The surface this binder covers on its target, a PAC domain-containing protein from a Herpetosiphonaceae bacterium, runs from a loop across several strands to a helical region. It mixes exposed aromatic rings with charged side chains. Every structure and every effect on binding described here is predicted by computation, and none has been measured.

Target sequence: MTTRGENAATPIVKGGWLYTDAASVQLDTPAWIAWLKGHTTFYLEAPEGTFTARQEKRWDGQFWYAYRRHQGKLHKAYLGKAEDITKERLLSVASKLTAKAGA

Starting binder sequence: MSELEFEFMDLFMELMDLIEKYANPDMPYGTLIEGARDFLRVLRRARRVFSRMSRRERRRVIKDAKEIIREALREIAEELQ

Computed backbone of the complex, before any changes:
Amino acid sequence: MTTRGENAATPIVKGGWLYTDAASVQLDTPAWIAWLKGHTTFYLEAPEGTFTARQEKRWDGQFWYAYRRHQGKLHKAYLGKAEDITKERLLSVASKLTAKAGA
Amino acid sequence: MSELEFEFMDLFMELMDLIEKYANPDMPYGTLIEGARDFLRVLRRARRVFSRMSRRERRRVIKDAKEIIREALREIAEELQ
């Protein structure tokens, strides 16, 4: 099991907030969108499920994807562009990935 | 974005992933047929989602999809120079 200390640099989204080493950023604000445009990864913790989000540069654009590993298999889902990633979207994708993994 | 818009964009991104995977010049023909079948399956599902969308939703996802396709083609053109 990887502890939080081993991944201290990976920001965590939970409870409607993003927690980084430097600051807390409220989701669904301009600061959240700005943060997403300038960073490449975060970890989502929610009752609906968990996933690692990664920003992938494709086609001169920045697109976020959610990844969840379950029993050796990696499950992937598109999250959106930074301006489309709301708290609601994150929870919906977390639910979707949980369903795929545990059906 | 609405749930239908996100569902369409998820399928569209899957189509783009399939294109990149199977548009390899060293790909065997048998594998290309399998890729074409996968592509058509995803495309049909994307079309069904699109048909359920409002005019505003369609316009938004088409705008986003066009931008991605245009840039993908520009990248190919730059690689050939």

The 81-residue minibinder meets the target mainly through its first and third helices. Its Met9, Met13, Met16 and Ile68 lie over an aromatic patch formed by the target's Trp59, Phe63 and Tyr78. Its Phe6 rests against the target's Asp84 and Arg89, and salt bridges border these contacts.

Each mutant changes one binder residue and is compared with the baseline, the best design so far. A mutation is carried forward only if its mutant becomes the new baseline.

What does p.Glu78Arg, a charge reversal in the binder's third helix, do?

Prediction: The modelled interaction gets weaker. The binder's Glu78 has no lasting contact with the target, whereas arginine forms a salt bridge with the target's Asp60. However, the binder shifts. Its Phe6 leaves the target's Asp84 and Arg89 for Ala77 and Lys96, and its Met1 also loses Asp84. The new charge pair may not be worth that rearrangement.

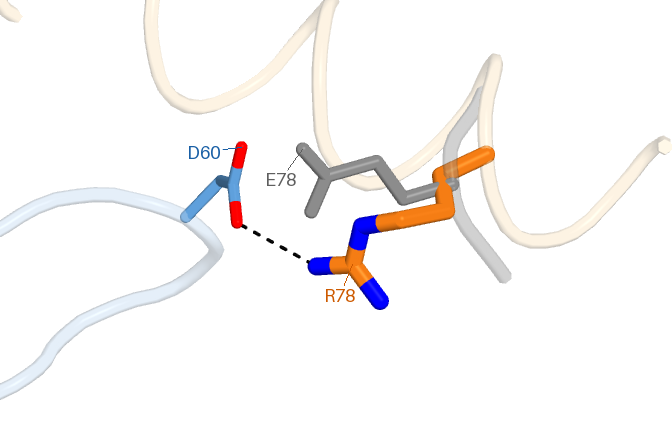
Close-up of p.Glu78Arg with target Asp60, the old binder laid onto the new pose; the old side chain is gray, the new one orange and target residues blue. The close-ups each come from a single predicted structure, whose polar contacts are dashed; the text counts only contacts that most of the models share.

How does p.Asp10Glu, which lengthens an acid in the first helix, fare?

Prediction: This mutant is more likely to bind, by the model, and becomes the baseline. Aspartate only grazes the target's Tyr78. Glutamate packs against that residue, hydrogen-bonds to its backbone and forms a salt bridge with the target's Lys96. The extra reach seems to outweigh a lost salt bridge between binder Asp17 and target Lys76.

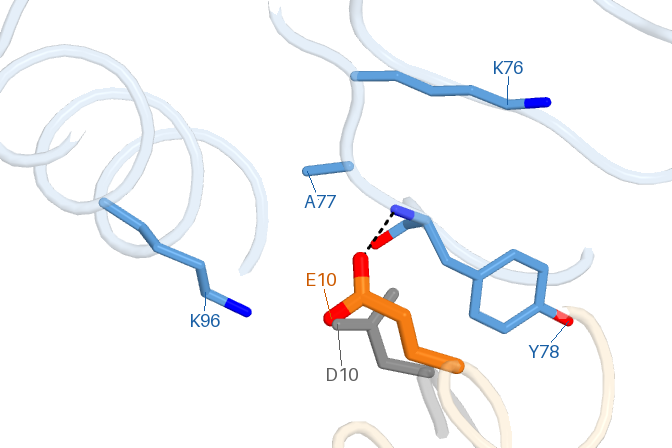
Close-up of p.Asp10Glu with target Lys76, Ala77, Tyr78 and Lys96.

What follows from p.Asp17Asn, further along the same helix?

Prediction: The model makes binding less likely. The binder's Asp17 forms a salt bridge with the target's Arg58, and the similarly sized but neutral asparagine offers a hydrogen bond instead. For a side chain this short, the charge may matter.

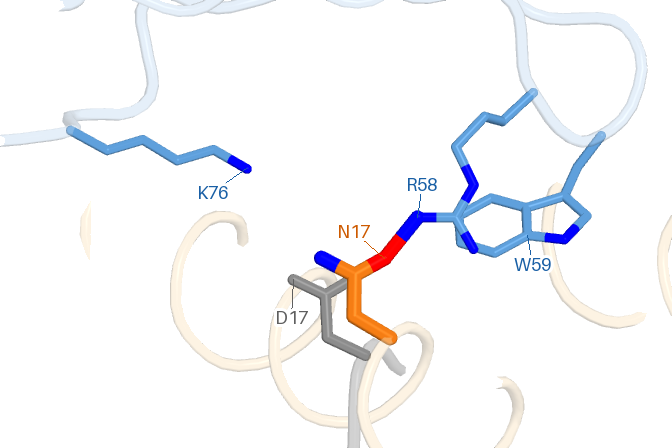
Close-up of p.Asp17Asn with target Arg58, Trp59 and Lys76.

What happens when p.Ile68Trp puts a large ring in the third helix?

Prediction: The modelled interaction gets much weaker. Isoleucine sits against the target's Trp59 and Phe63, but tryptophan keeps only Phe63. Despite gains elsewhere, binder Met16 also loses target Trp59, and binder Asp17 loses target Arg58. The ring probably fits this patch poorly.

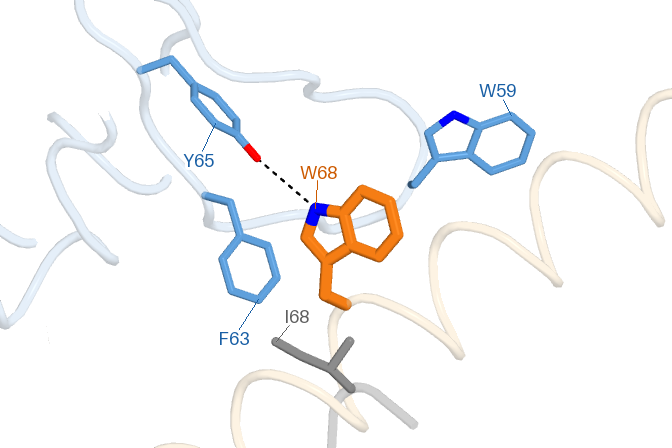
Close-up of p.Ile68Trp with target Trp59, Phe63 and Tyr65.

And p.Ile68Leu, which swaps the same residue for its isomer?

Prediction: By the model, this mutant is far less likely to bind. Leucine still touches the target's Trp59 and Phe63. Yet binder Met9 comes away from target Tyr78, and salt bridges to the target's Arg58 and Lys81 are lost. Different branching may alter how the whole binder sits.

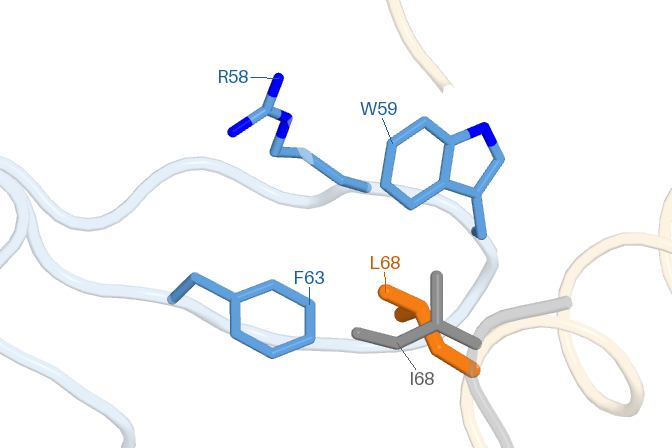
Close-up of p.Ile68Leu with target Arg58, Trp59 and Phe63.

How does the first helix respond to the aromatic substitution p.Glu10Phe?

Prediction: Binding becomes far less likely in the model, which cannot place the binder with confidence. There are no reliable new contacts to examine, but phenylalanine can reproduce neither glutamate's hydrogen bond to the target's Tyr78 backbone nor its salt bridge with Lys96.

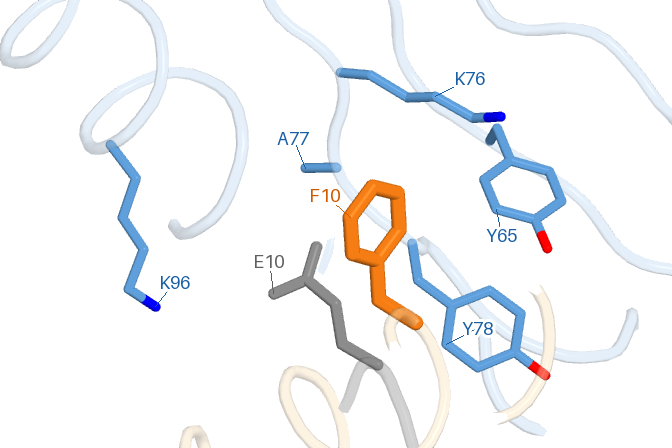
Close-up of p.Glu10Phe with target Tyr65, Lys76, Ala77, Tyr78 and Lys96.

What comes of p.Phe6Leu, near the start of that helix?

Prediction: The computed interaction is much weaker, and the binder's placement is uncertain. In the baseline, Phe6 lies against the target's Asp84 and Arg89. Leucine is also hydrophobic, but it lacks the broad, flat face that may suit this spot.

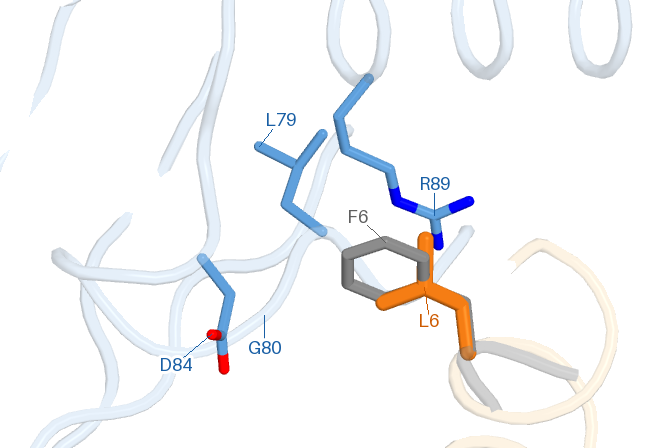
Close-up of p.Phe6Leu, laid onto the earlier design's pose, with target Leu79, Gly80, Asp84 and Arg89.

What about p.Phe6Ile, which branches closer to the backbone?

Prediction: This mutant is much less likely to bind, by the model. Isoleucine touches the target's Arg89 but no longer Asp84. Nearby, binder Glu3 loses its links to the target's Arg89 and Ser92, and binder Glu10 loses its hydrogen bond to the target's Tyr78. The phenyl ring apparently helps position its neighbours.

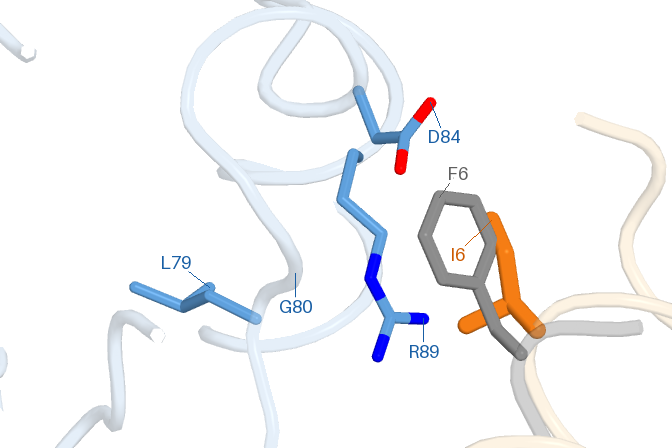
Close-up of p.Phe6Ile with target Leu79, Gly80, Asp84 and Arg89.

What is the effect of p.Glu10Asn, a shorter, neutral side chain in the first helix?

Prediction: The modelled interaction weakens sharply. Asparagine keeps the hydrogen bond to the target's Tyr78 backbone, but neither the packing against that residue nor the salt bridge with Lys96. The binder's Met1 and Phe6 also lose target Asp84. Together with the aspartate and phenylalanine results, this suggests that position 10 needs both length and negative charge.

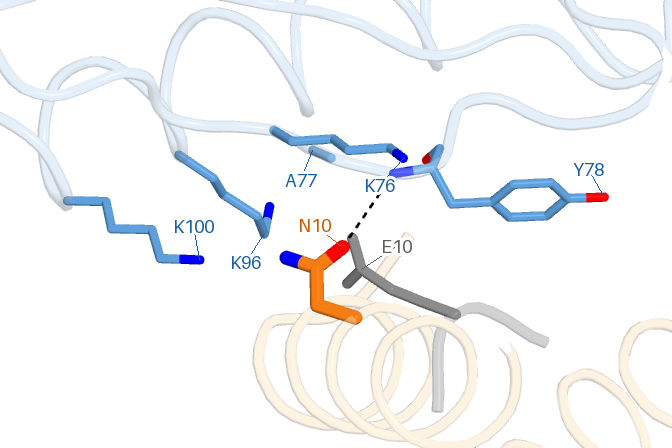
Close-up of p.Glu10Asn with target Lys76, Ala77, Tyr78, Lys96 and Lys100.

Where does p.Glu3Asp, which shortens an acid near the binder's N-terminus, lead?

Prediction: The model finds binding much less likely. In this baseline, Glu3 forms a salt bridge with the target's Arg89 and a hydrogen bond with Ser92. Aspartate pairs with the target's Lys96 instead, and the distant salt bridge between binder Asp64 and target Lys81 disappears. The change of partner may pull the binder out of its favored position.

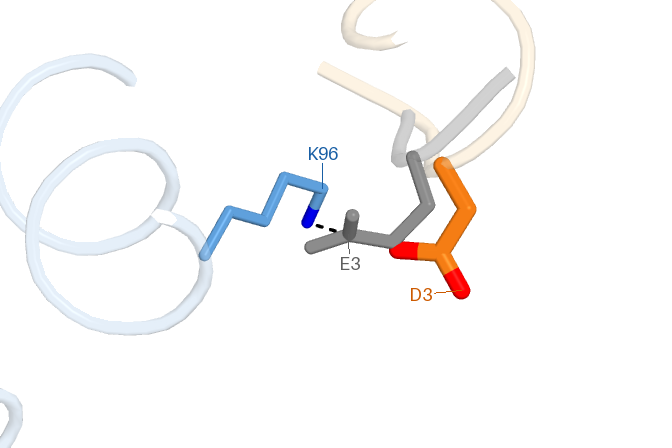
Close-up of p.Glu3Asp with target Lys96, the old binder laid onto the new pose.

How does p.Met16Phe, a rigid ring in place of a flexible chain in the first helix, turn out?

Prediction: The interaction gets far weaker in the model. Both methionine and phenylalanine pack against the target's Trp59, so the contacts do not explain the drop.

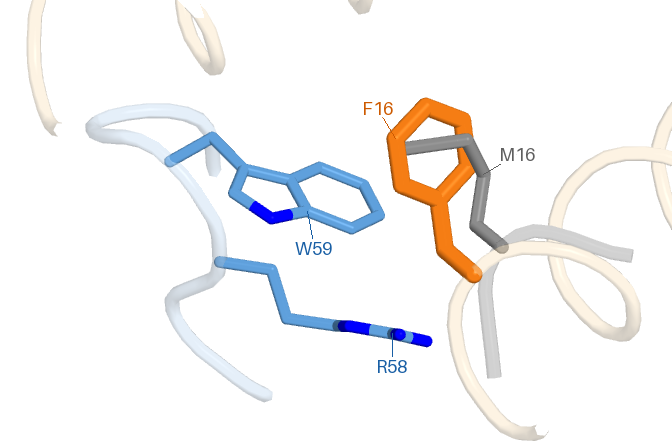
Close-up of p.Met16Phe with target Arg58 and Trp59.

What does p.Met13Ile do, one helical turn earlier?

Prediction: The modelled interaction stays about the same, and the baseline keeps methionine. Isoleucine meets the same target rings, Trp59, Phe63 and Tyr78. Binder Phe6 gains contact with target Tyr78, while binder Glu20 loses its salt bridge with target Arg58. Either hydrophobic side chain seems to serve here.

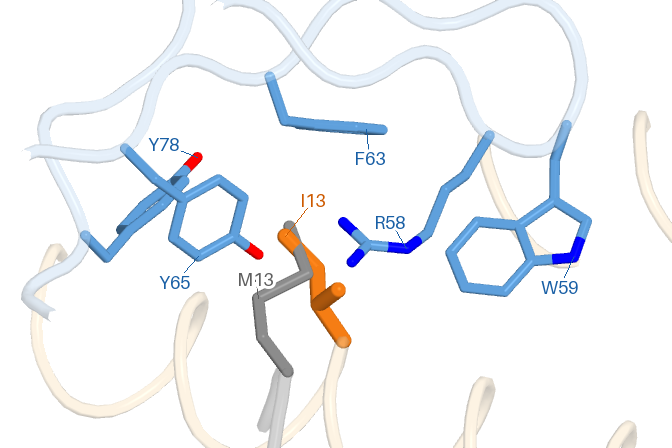
Close-up of p.Met13Ile with target Arg58, Trp59, Phe63, Tyr65 and Tyr78.

How does p.Asp17Gln, a longer amide in the first helix, compare?

Prediction: By the model, this mutant is about as likely to bind as the baseline, which stays in place. Glutamine gives up the salt bridge with the target's Arg58, but it packs against that arginine and hydrogen-bonds to the target's Tyr65. These contacts, which asparagine does not make, may compensate for the missing charge.

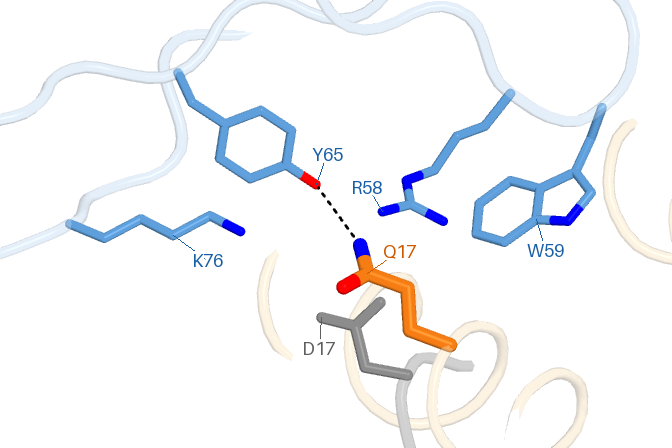
Close-up of p.Asp17Gln with target Arg58, Trp59, Tyr65 and Lys76.

What happens when p.Phe6Arg brings a positive charge to the first helix?

Prediction: Modelled binding becomes far less likely, and no dependable arrangement of the complex emerges. Arginine could in principle pair with the target's Asp84. It would also sit near the target's positive Arg89, though, and like leucine and isoleucine it lacks the phenyl ring.

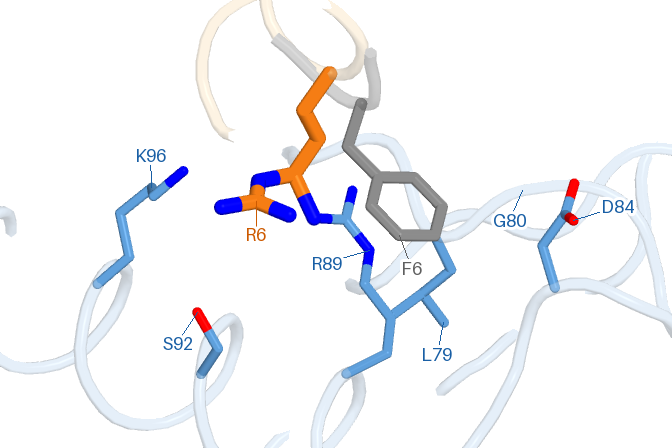
Close-up of p.Phe6Arg with target Leu79, Gly80, Asp84, Arg89, Ser92 and Lys96.

What results from p.Ile68Val, which trims one carbon from a third-helix side chain?

Prediction: The modelled interaction is much weaker. Valine still touches the target's Trp59 and Phe63, and the loss of a distant hydrogen bond between binder Glu3 and target Ser92 hardly explains so large an effect. With larger, smaller and differently branched residues all faring badly, the site appears to favor isoleucine's exact shape.

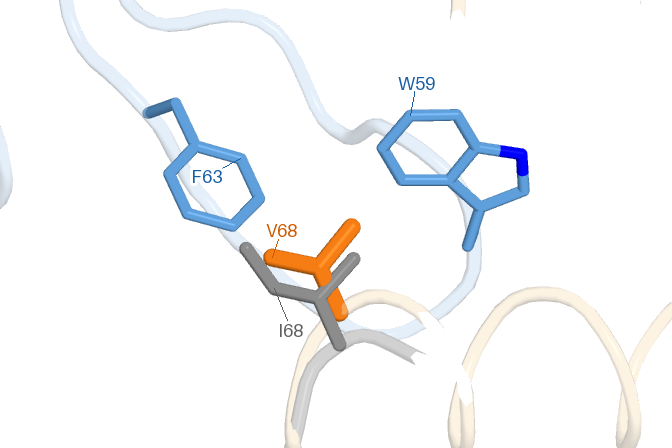
Close-up of p.Ile68Val with target Trp59 and Phe63.

What does p.Phe6His, one ring for another in the first helix, bring?

Prediction: The mutant is far less likely to bind, according to the model. Histidine keeps contact with the target's Arg89 but loses Asp84. Binder Glu10 pairs with that arginine as binder Glu3 lets go, and binder Met9 leaves target Tyr78. A smaller, polar ring seems unable to stand in for phenylalanine.

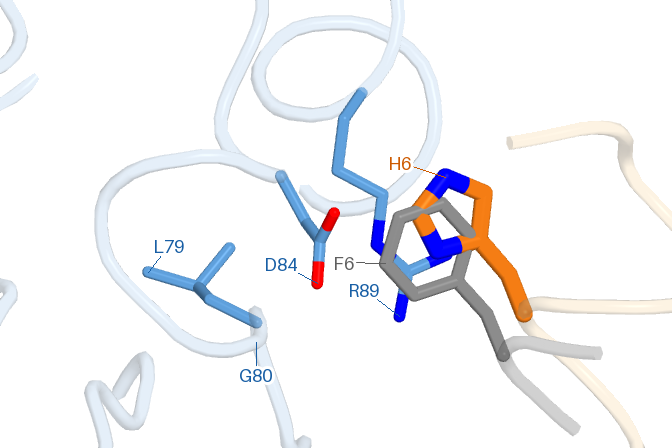
Close-up of p.Phe6His with target Leu79, Gly80, Asp84 and Arg89.

What is the outcome of p.Glu71Gly, which removes a side chain from the third helix?

Prediction: The modelled interaction gets stronger, and this mutant, still carrying p.Asp10Glu, becomes the baseline. Glu71 packs against the target's Trp59 and Asp60, which puts its negative charge beside that of the aspartate. Glycine hardly touches either, and binder Arg74 now forms a salt bridge with Asp60. Relief of the repulsion plausibly outweighs the lost packing, glycine's usual cost to a helix, and a lost salt bridge between binder Glu3 and target Arg89.

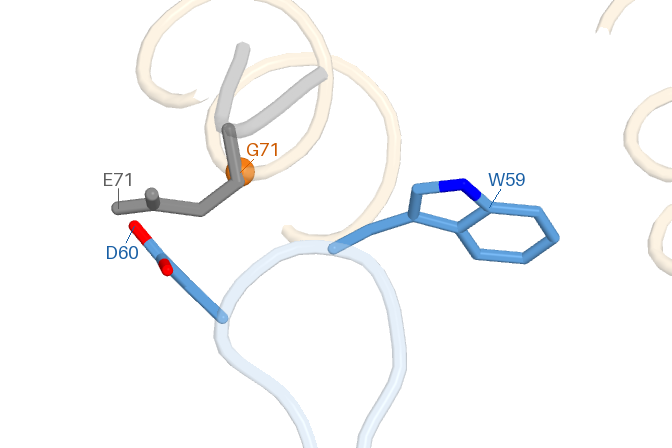
Close-up of p.Glu71Gly with target Trp59 and Asp60.

What changes when p.Glu20Gln neutralizes an acid in the first helix?

Prediction: The likelihood of binding is essentially unchanged in the model, so glutamate stays. Glu20 forms a salt bridge with the target's Arg58 and both packs against and hydrogen-bonds to Trp59. Glutamine makes only a hydrogen bond to Arg58. The charge here appears dispensable, perhaps because binder Asp17 already pairs with that arginine.

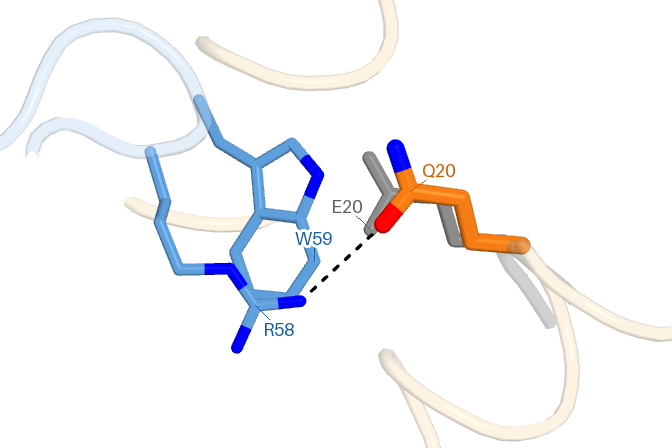
Close-up of p.Glu20Gln with target Arg58 and Trp59.

How does p.Glu3Tyr, a ring near the binder's N-terminus, perform?

Prediction: The modelled interaction holds roughly level, and the mutation is not adopted. In this baseline Glu3 only brushes the target's Ser92, and tyrosine makes no persistent contact. Binder Glu10 loses its hydrogen bond to the target's Tyr78 without evident cost. Position 3 may have less to lose here than in the baseline where aspartate is tried.

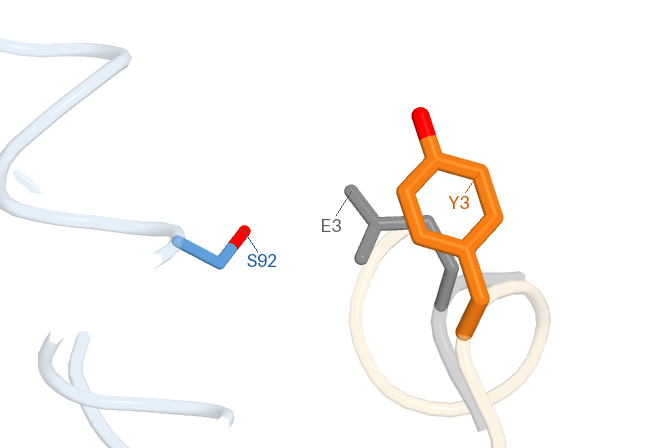
Close-up of p.Glu3Tyr with target Ser92.

The best design overall is p.Asp10Glu + p.Glu71Gly. By the model, it is more likely to bind than the starting binder, and its interface is predicted with confidence.

Final binder sequence: MSELEFEFMELFMELMDLIEKYANPDMPYGTLIEGARDFLRVLRRARRVFSRMSRRERRRVIKDAKEIIRGALREIAEELQ

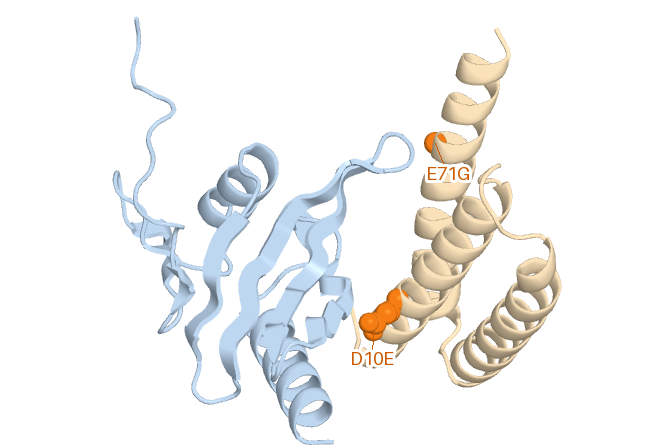
The whole final complex, with the target pale blue, the binder pale orange and the side chains that differ from the start as orange spheres.

The predictions favor a binder that covers the target's Trp59, Phe63 and Tyr78 with well-fitted hydrophobic side chains. That means isoleucine at binder position 68, methionine rather than phenylalanine at 16, and either methionine or isoleucine at 13. Against the target's Asp84 and Arg89, they favor phenylalanine at binder position 6 over every alternative tried. At position 10 they favor glutamate, which reaches both Tyr78 and Lys96 on the target.

Around the target's Arg58, the model is more tolerant. It accepts aspartate or glutamine at binder position 17, though asparagine fares worse, and glutamate or glutamine at 20. Beside the target's Asp60, it prefers glycine to glutamate at binder position 71, with the binder's Arg74 supplying the opposite charge.

The predictions argue against placing an acid next to that target aspartate, and against adding a salt bridge at the price of displacing the binder, as arginine at position 78 does. They also warn against assuming that a conservative swap is safe, since leucine or valine at position 68 and aspartate at position 3 all greatly weaken the modelled interaction.